Designing a minibinder for a bacterial DUF309 domain-containing protein

Target sequence: MVKRIFDDAAFRAGVKLFNHGDYFAAHEAWEELWLSASGDTRHFLQGLIQWAIALYHFQRGNLNGARKLFHSGDALLTPLAPAWQGVCVAALRQDMASFLAEVSHGGEHDPVANTPRHGESLRQKPMIRRAS

Starting binder sequence: QRAVANTEPDARLARFRAFSAEARRAVERGDREGARRVFESYGLSVSEADLDELMETDPEDVEIRLMNIAFPAQ

Co-folded model of the target and the binder:
């Protein structure tokens, strides 16, 4: 396996897909890498896969599924914060928490949140960023 | 039992996806003992607690749940 995660072409392909909102495809891009990884690399990829699928569920209106996978992935990624192998883990976590929080505020918005709305585009979707 | 493709670059991925699909079908049927047999047919064990959680998992999330249960980090 590569010494730095950004040296891996499958990782970069998944990042591109994730950052364009193609979350199911992002998870598929990372699966092979995850299966061959160990240690922190495996936990990192597993956490990213879970966060990609969390956002996939959010797109499809499954808010409970999205929150469950956010919390599951958070347990895997928190030990690697604030940054791991050039990935800004803490920034991504903040993006995820902010993006999903609108549905956690309850009652302030119309309960028809199942359908993707134009309002979802008012918040920037989570982005995987390189550490500076 | 392994899912092996003659030209595939990663037989492990094909095996994982086959395992996940079989487990998903057992979850969709509500077939707890069938799900246990899927683990056994792949040479894997599963605790009763993990099997209970798997049976309550949305079929669309079965693969992700299995990443935590059956294919731990090396």
């Amino acid at each position: 396996m590569v010494k730095r995660i950004f040296d891996d072409a499958a990782f970069r392909a998944g990042v591109k897909l994730f950052n364009h909102g193609d979350y199911f495809a992002a998870h598929e891009a990372w699966e092979e890498l995850w299966l061959s990884a160990s240690g922190d690399t495996r936990h990192f990829l597993q956490g990213l896969i879970q966060w990609a699928i969390a956002l996939y569920h959010f797109q499809r209106g499954n808010l409970n599924g999205a929150r469950k996978l956010f919390h599951s992935g958070d347990a895997l990624l928190t030990p690697l914060a604030p940054a791991w192998q050039g990935v800004c883990v803490a920034a991504l976590r903040q993006d995820m928490a902010s993006f999903l929080a609108e549905v956690s505020h309850g009652g302030e918005h119309d309960p028809v949140a199942n359908t993707p709305r134009h309002g979802e585009s008012l918040r920037q979707k989570p982005m995987i960023r390189r550490a500076s | 039992q392994r899912a092996v493709a003659n030209t595939e670059p990663d037989a492990r991925l094909a095996r994982f996806r086959a395992f996940s699909a079989e487990a998903r079908r057992a979850v969709e049927r509500g077939d707890r003992e069938g799900a246990r047999r899927v683990f056994e047919s792949y040479g894997l064990s599963v605790s009763e607690a993990d099997l209970d959680e798997l049976m309550e998992t949305d079929p669309e999330d079965v693969e992700i749940r299995l990443m935590n249960i059956a294919f731990p980090a090396q």

All structures and binding effects described here come from computation rather than experiment.

1. What happens when the starting binder takes Ala11 to Lys, in a loop, and Ile64 to Tyr, in helix 4? Result: The pair is predicted to be harmful, so the start remains the running best. Tyr64 keeps target Ile53 and adds His27 and Leu69, while binder Glu63 loses its hydrogen bond to that histidine. Position 11 makes no lasting contact. Neither mutation can be blamed alone.

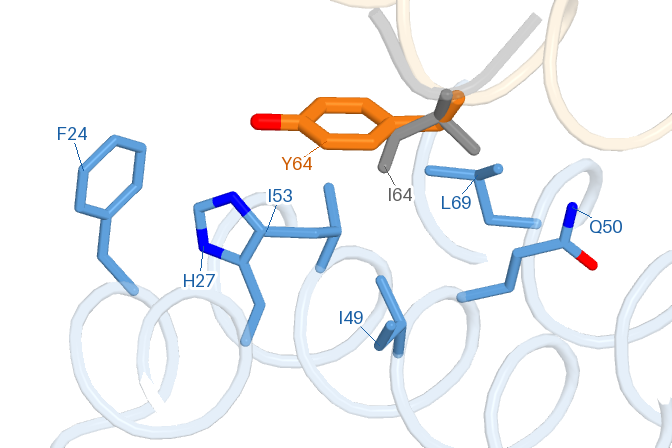
Ile64 to Tyr, with the old side chain gray, the new one orange, and target residues including His27, Ile53 and Leu69 blue. The close-ups each come from a single predicted structure, whose polar contacts are dashed; the text goes by what most predictions agree on, which may be fewer bonds.

2. How does the binder fare with Arg12 to Trp, in the loop, and Leu13 to Phe, in helix 1? Result: The mutations are predicted to be harmless but bring no gain, and are dropped. The binder shifts, and Trp12 gives up arginine's contacts with target Leu35. Phe13 still covers that leucine, and new backbone hydrogen bonds to target Gln46 may compensate.

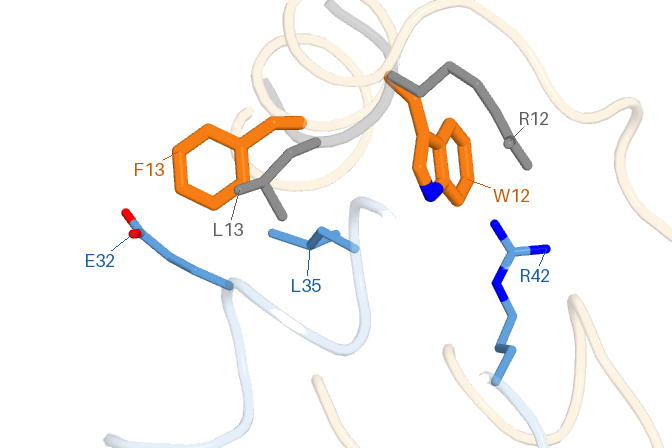
Arg12 to Trp and Leu13 to Phe near target Leu35, with the old binder overlaid on the new pose.

3. What do Glu60 to Asp and Met67 to Phe do in helix 4? Result: They are predicted to be very damaging. The shorter Asp60 loses the salt bridge to target Arg60. Met67 lies against target Trp34, Gln46 and Ile49, but Phe67 keeps only Trp34, suggesting that a flexible chain fits better than a rigid ring.

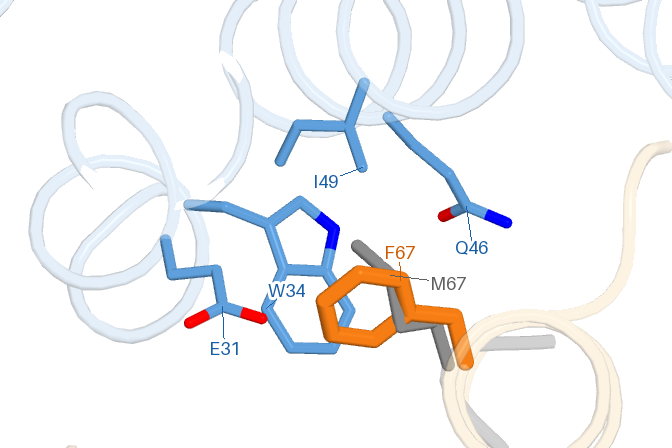
Met67 to Phe beside target Trp34, Gln46 and Ile49.

4. What about Met67 to Ala with Phe71 to Leu, in the binder's tail? Result: This candidate is far less likely to bind, by the model. It cannot be placed reliably, so its contacts are unknown. Both original side chains rest on target Trp34, and shrinking them together probably removes too much hydrophobic surface.

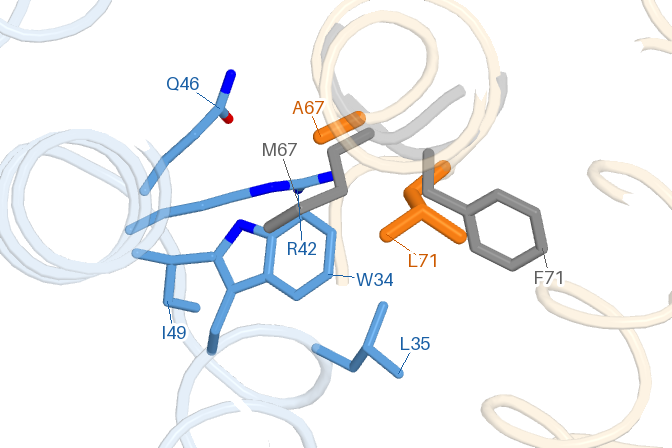
Met67 to Ala and Phe71 to Leu near target Trp34, Leu35 and Ile49.

5. How do Ile64 to Val and, at the binder's end, Gln74 to Asp compare with the running best? Result: The model predicts harm. The smaller Val64 keeps target Ile53 but trades Gln50 for Leu69, and Asp74 only grazes target His43. These modest changes offer no clear explanation.

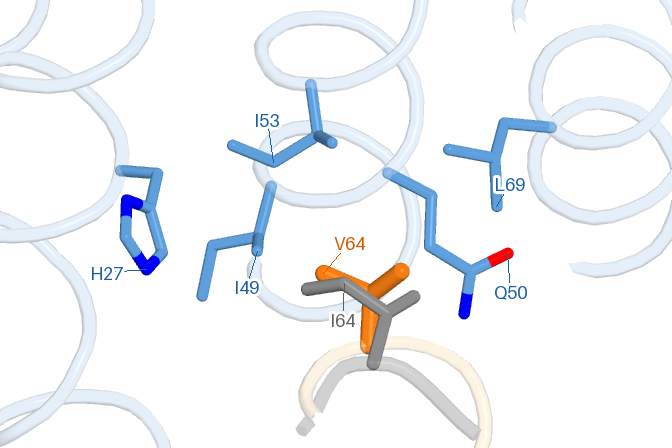
Ile64 to Val among target Gln50, Ile53 and Leu69.

6. What follows from Arg17 to Lys, in helix 1, with Phe71 to Leu? Result: Binding becomes less likely, by the model. Lys17 preserves the salt bridge to target Glu31. Leu71, however, only brushes the target, whereas Phe71 covers its Trp34 and Leu35 and makes a backbone hydrogen bond to its Arg42. The missing ring is a plausible cause.

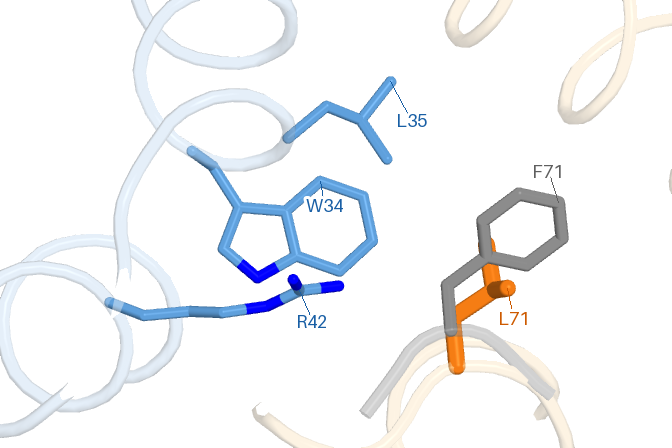
Phe71 to Leu beside target Trp34, Leu35 and Arg42.

7. What is the effect of Leu13 to Ala with Pro72 to Asn, in the tail? Result: The combination is predicted to be very harmful. Originally Leu13 sits against target Glu31 and Leu35, and Pro72 hardly meets target Arg42. Losing proline's stiffness could matter, but no dependable complex emerges to show why the candidate suffers.

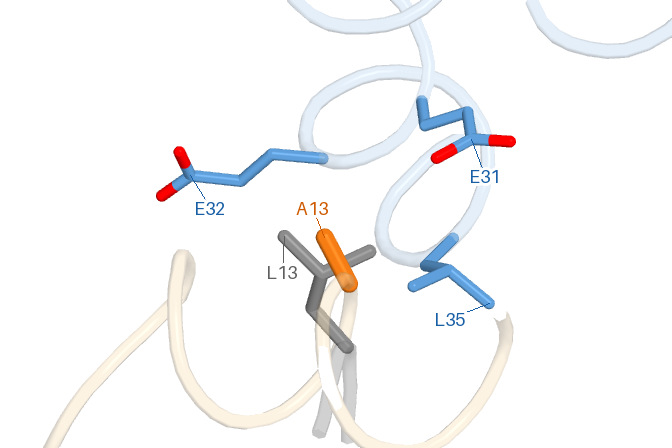
Leu13 to Ala near target Glu31, Glu32 and Leu35.

8. How does the binder respond to Arg12 to Glu and Arg17 to Leu? Result: Severe damage is predicted, and the binder's placement becomes uncertain. Leucine cannot keep the salt bridge to target Glu31, and Glu12 adds negative charge where the target's Glu31 and Glu32 may repel it.

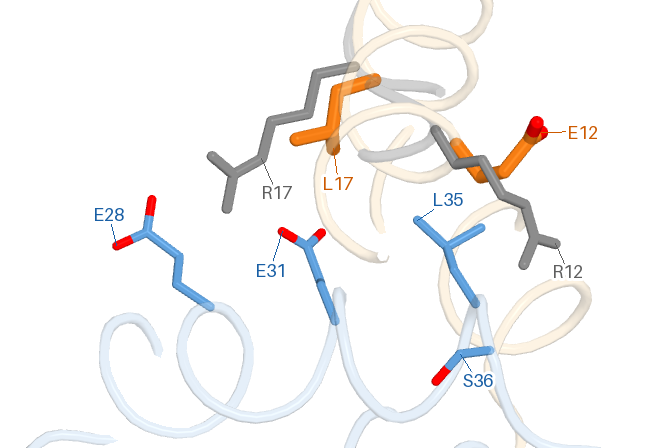
Arg12 to Glu and Arg17 to Leu, overlaid on the earlier pose, near target Glu31 and Leu35.

9. What comes of Asp10 to Leu, in the loop, and Glu63 to Gln, in helix 4? Result: The pair is predicted to be damaging. It removes binder acids from beside target Glu32 and Glu31, and Gln63 hydrogen bonds to both target His27 and Glu31. That looks favorable, so the contacts explain little, although binder Arg12 stops resting on target Leu35.

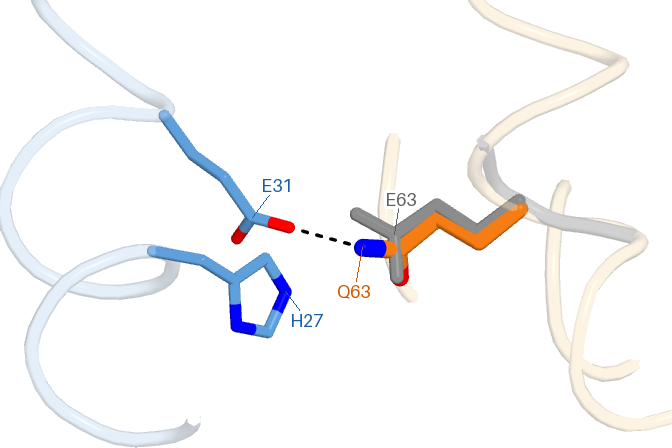
Glu63 to Gln beside target His27 and Glu31.

10. What if Leu13 to Ala is paired with Glu63 to Tyr? Result: This is predicted to be helpful, and the candidate becomes the running best. Tyr63 replaces a likely repulsion from target Glu31 with a hydrogen bond and meets target Ile53. The binder shifts, with Ala13's backbone bonding to target Glu32 and Asn68 to target Ser72, though links to target His57 and Arg60 break. Ala13 also appears in candidate 7, so its partner mutation evidently matters.

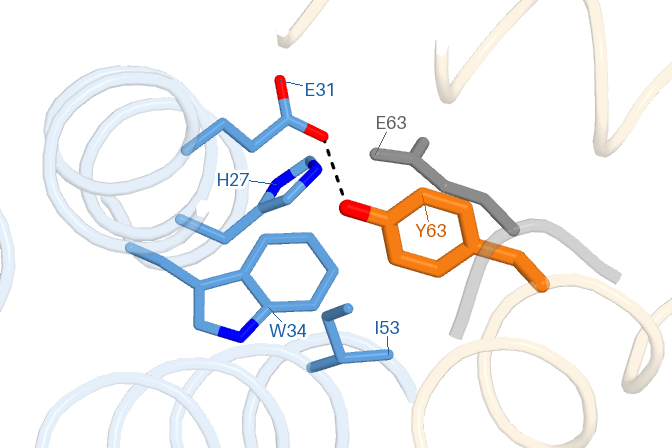
Glu63 to Tyr among target His27, Glu31, Trp34 and Ile53.

11. How does this running best take Asn68 to Phe, in helix 4, and Gln74 to His? Result: By the model, it becomes much less likely to bind. Asn68 hydrogen bonds to target Gln46, Gln50 and Ser72, which a phenyl ring cannot do, and that is probably costly. His74 also loses glutamine's contact with target His43.

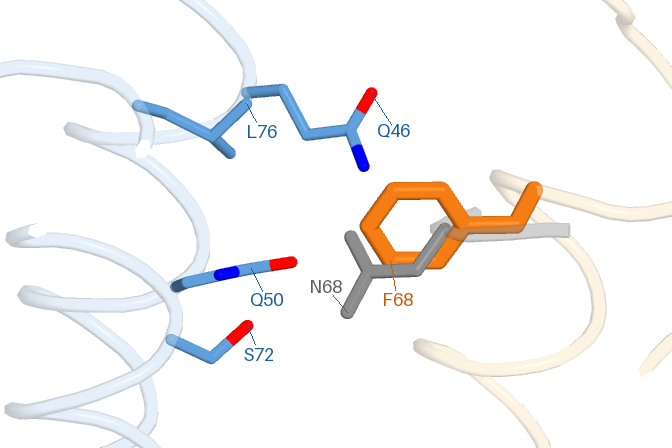
Asn68 to Phe near target Gln46, Gln50 and Ser72.

12. What happens with Arg12 to Thr and Ile64 to Tyr? Result: The pair is predicted to be advantageous and is carried forward. Thr12 loses a salt bridge to target Glu32 but keeps Leu35. Where Ile64 meets target Gln50 and Leu69, Tyr64 spans His27, Ile49, Ile53 and Leu69 and hydrogen bonds to His27, plausibly filling the site better. Candidate 1 also has Tyr64 but lacks that bond, so the surrounding mutations may determine its value.

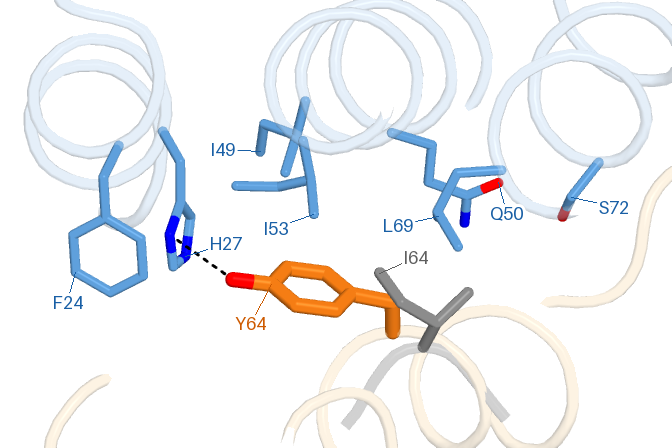
Ile64 to Tyr among target His27, Ile49, Ile53 and Leu69.

13. What do Glu60 to Ala and Tyr64 to Phe do? Result: The model finds them very harmful. Ala60 loses contact with target His57 and the salt bridge to Arg60. Phe64 keeps most of the ring contacts but loses target Leu69 and, having no hydroxyl, the bond to His27. Either mutation could dominate.

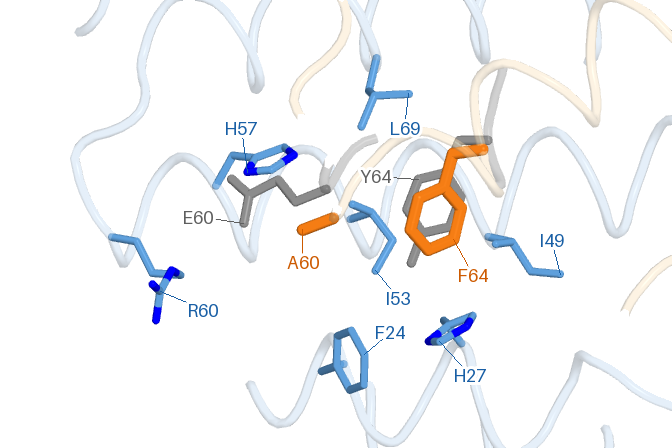
Glu60 to Ala and Tyr64 to Phe near target His27, His57 and Arg60.

14. How does Tyr63 to Val fare alongside Phe71 to Leu? Result: The predicted damage is large. No trustworthy arrangement is found for this candidate. In the running best both rings lie against target Trp34, and Tyr63 bonds to target Glu31, roles that smaller aliphatic side chains probably cannot fill.

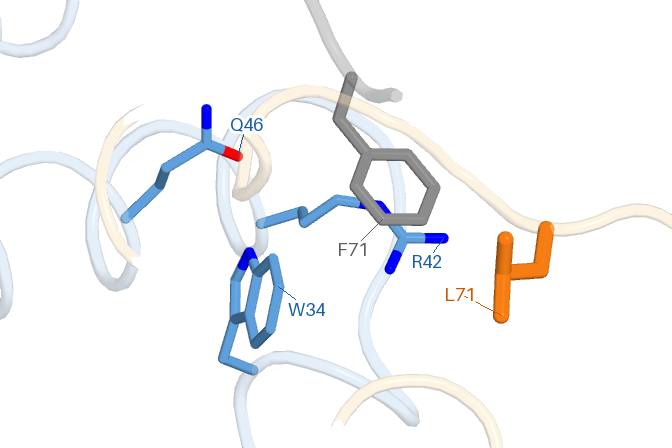
Phe71 to Leu, overlaid on the earlier pose, near target Trp34, Arg42 and Gln46.

15. What about Asp10 to Val and Ala11 to Lys, both in the loop? Result: They are predicted to be helpful and join the running best. Val10 only skims target Leu35 but removes an acid from beside Glu32. Binder Ala13 regains target Glu31 and Glu32, and Phe71 regains Leu35. Relief of repulsion may outweigh placing Lys11 near the target's positive Arg42, although removing Asp10 is not enough in candidate 9.

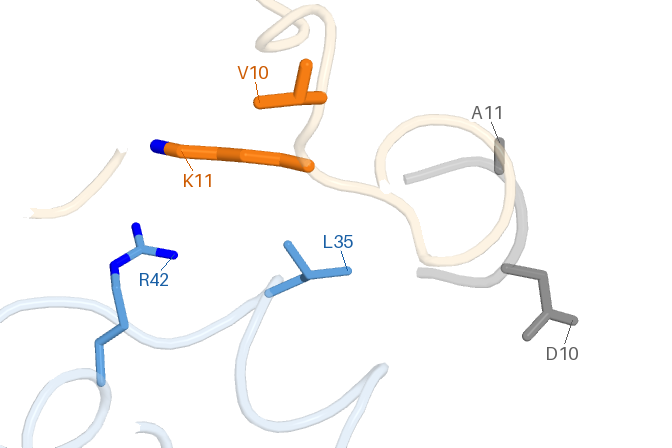
Asp10 to Val and Ala11 to Lys near target Leu35 and Arg42, with the old binder overlaid on the new pose.

16. What follows from Phe16 to Val, in helix 1, and Tyr64 to Val? Result: Binding is far less likely, by the model. Val16 keeps target Leu35 but loses Trp34, and Val64 loses target His27, Ile49 and Ile53. Valine appears too short to cover what the rings do.

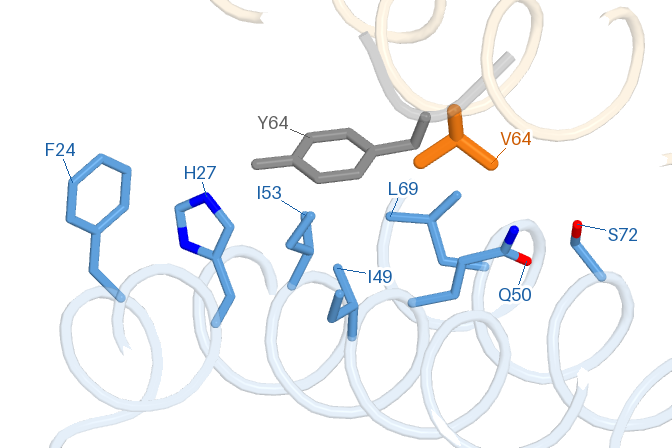
Tyr64 to Val among target His27, Gln50, Ile53 and Leu69.

17. What is the effect of Phe16 to Tyr and Arg17 to Lys? Result: The pair is predicted to be harmful. Tyr16 still meets target Trp34 and Leu35, and Lys17 keeps the salt bridge to target Glu31 but packs less closely. Binder Tyr64 also loses target Leu69. A hydroxyl may suit the hydrophobic patch poorly, but the cause is unresolved.

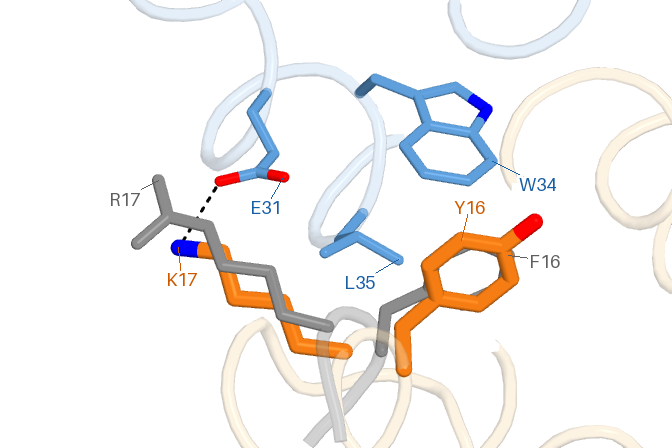
Phe16 to Tyr and Arg17 to Lys beside target Glu31, Trp34 and Leu35.

The overall best is candidate 15, which by the model is far more likely to bind than the start and has a confidently predicted interface. It carries Asp10 to Val, Ala11 to Lys, Arg12 to Thr, Leu13 to Ala, Glu63 to Tyr and Ile64 to Tyr.

Final binder sequence: QRAVANTEPVKTAARFRAFSAEARRAVERGDREGARRVFESYGLSVSEADLDELMETDPEDVYYRLMNIAFPAQ

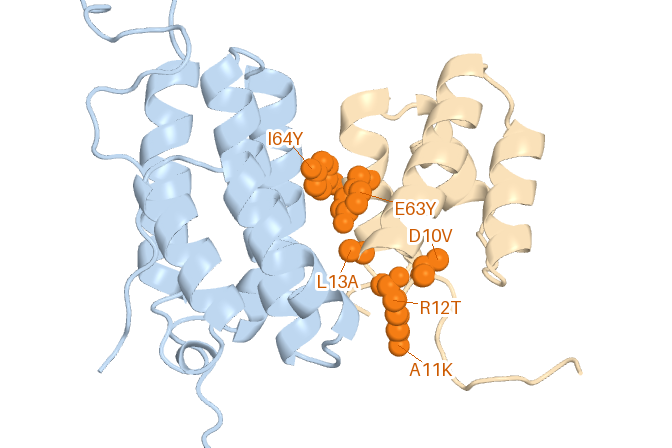
The final complex, with the target pale blue, the binder pale orange and the mutated side chains as orange spheres.

The predictions favor a binder that covers target Trp34 and Leu35 with phenylalanines at 16 and 71, and reaches from Trp34 to Ile49 with a flexible methionine at 67. They favor tyrosines together at 63 and 64, which combine ring packing with hydrogen bonds to target Glu31 and His27. Around this core they favor matched polar partners: binder Arg17 for target Glu31, Glu60 for target Arg60, Asp61 for target His57, and Asn68 for target Gln46, Gln50 and Ser72.

They disfavor shrinking the aromatic residues, putting phenylalanine at 67 or 68, shortening Glu60, and probably placing acids near target Glu31 and Glu32. Because every candidate carries two mutations, each single-position preference remains an inference.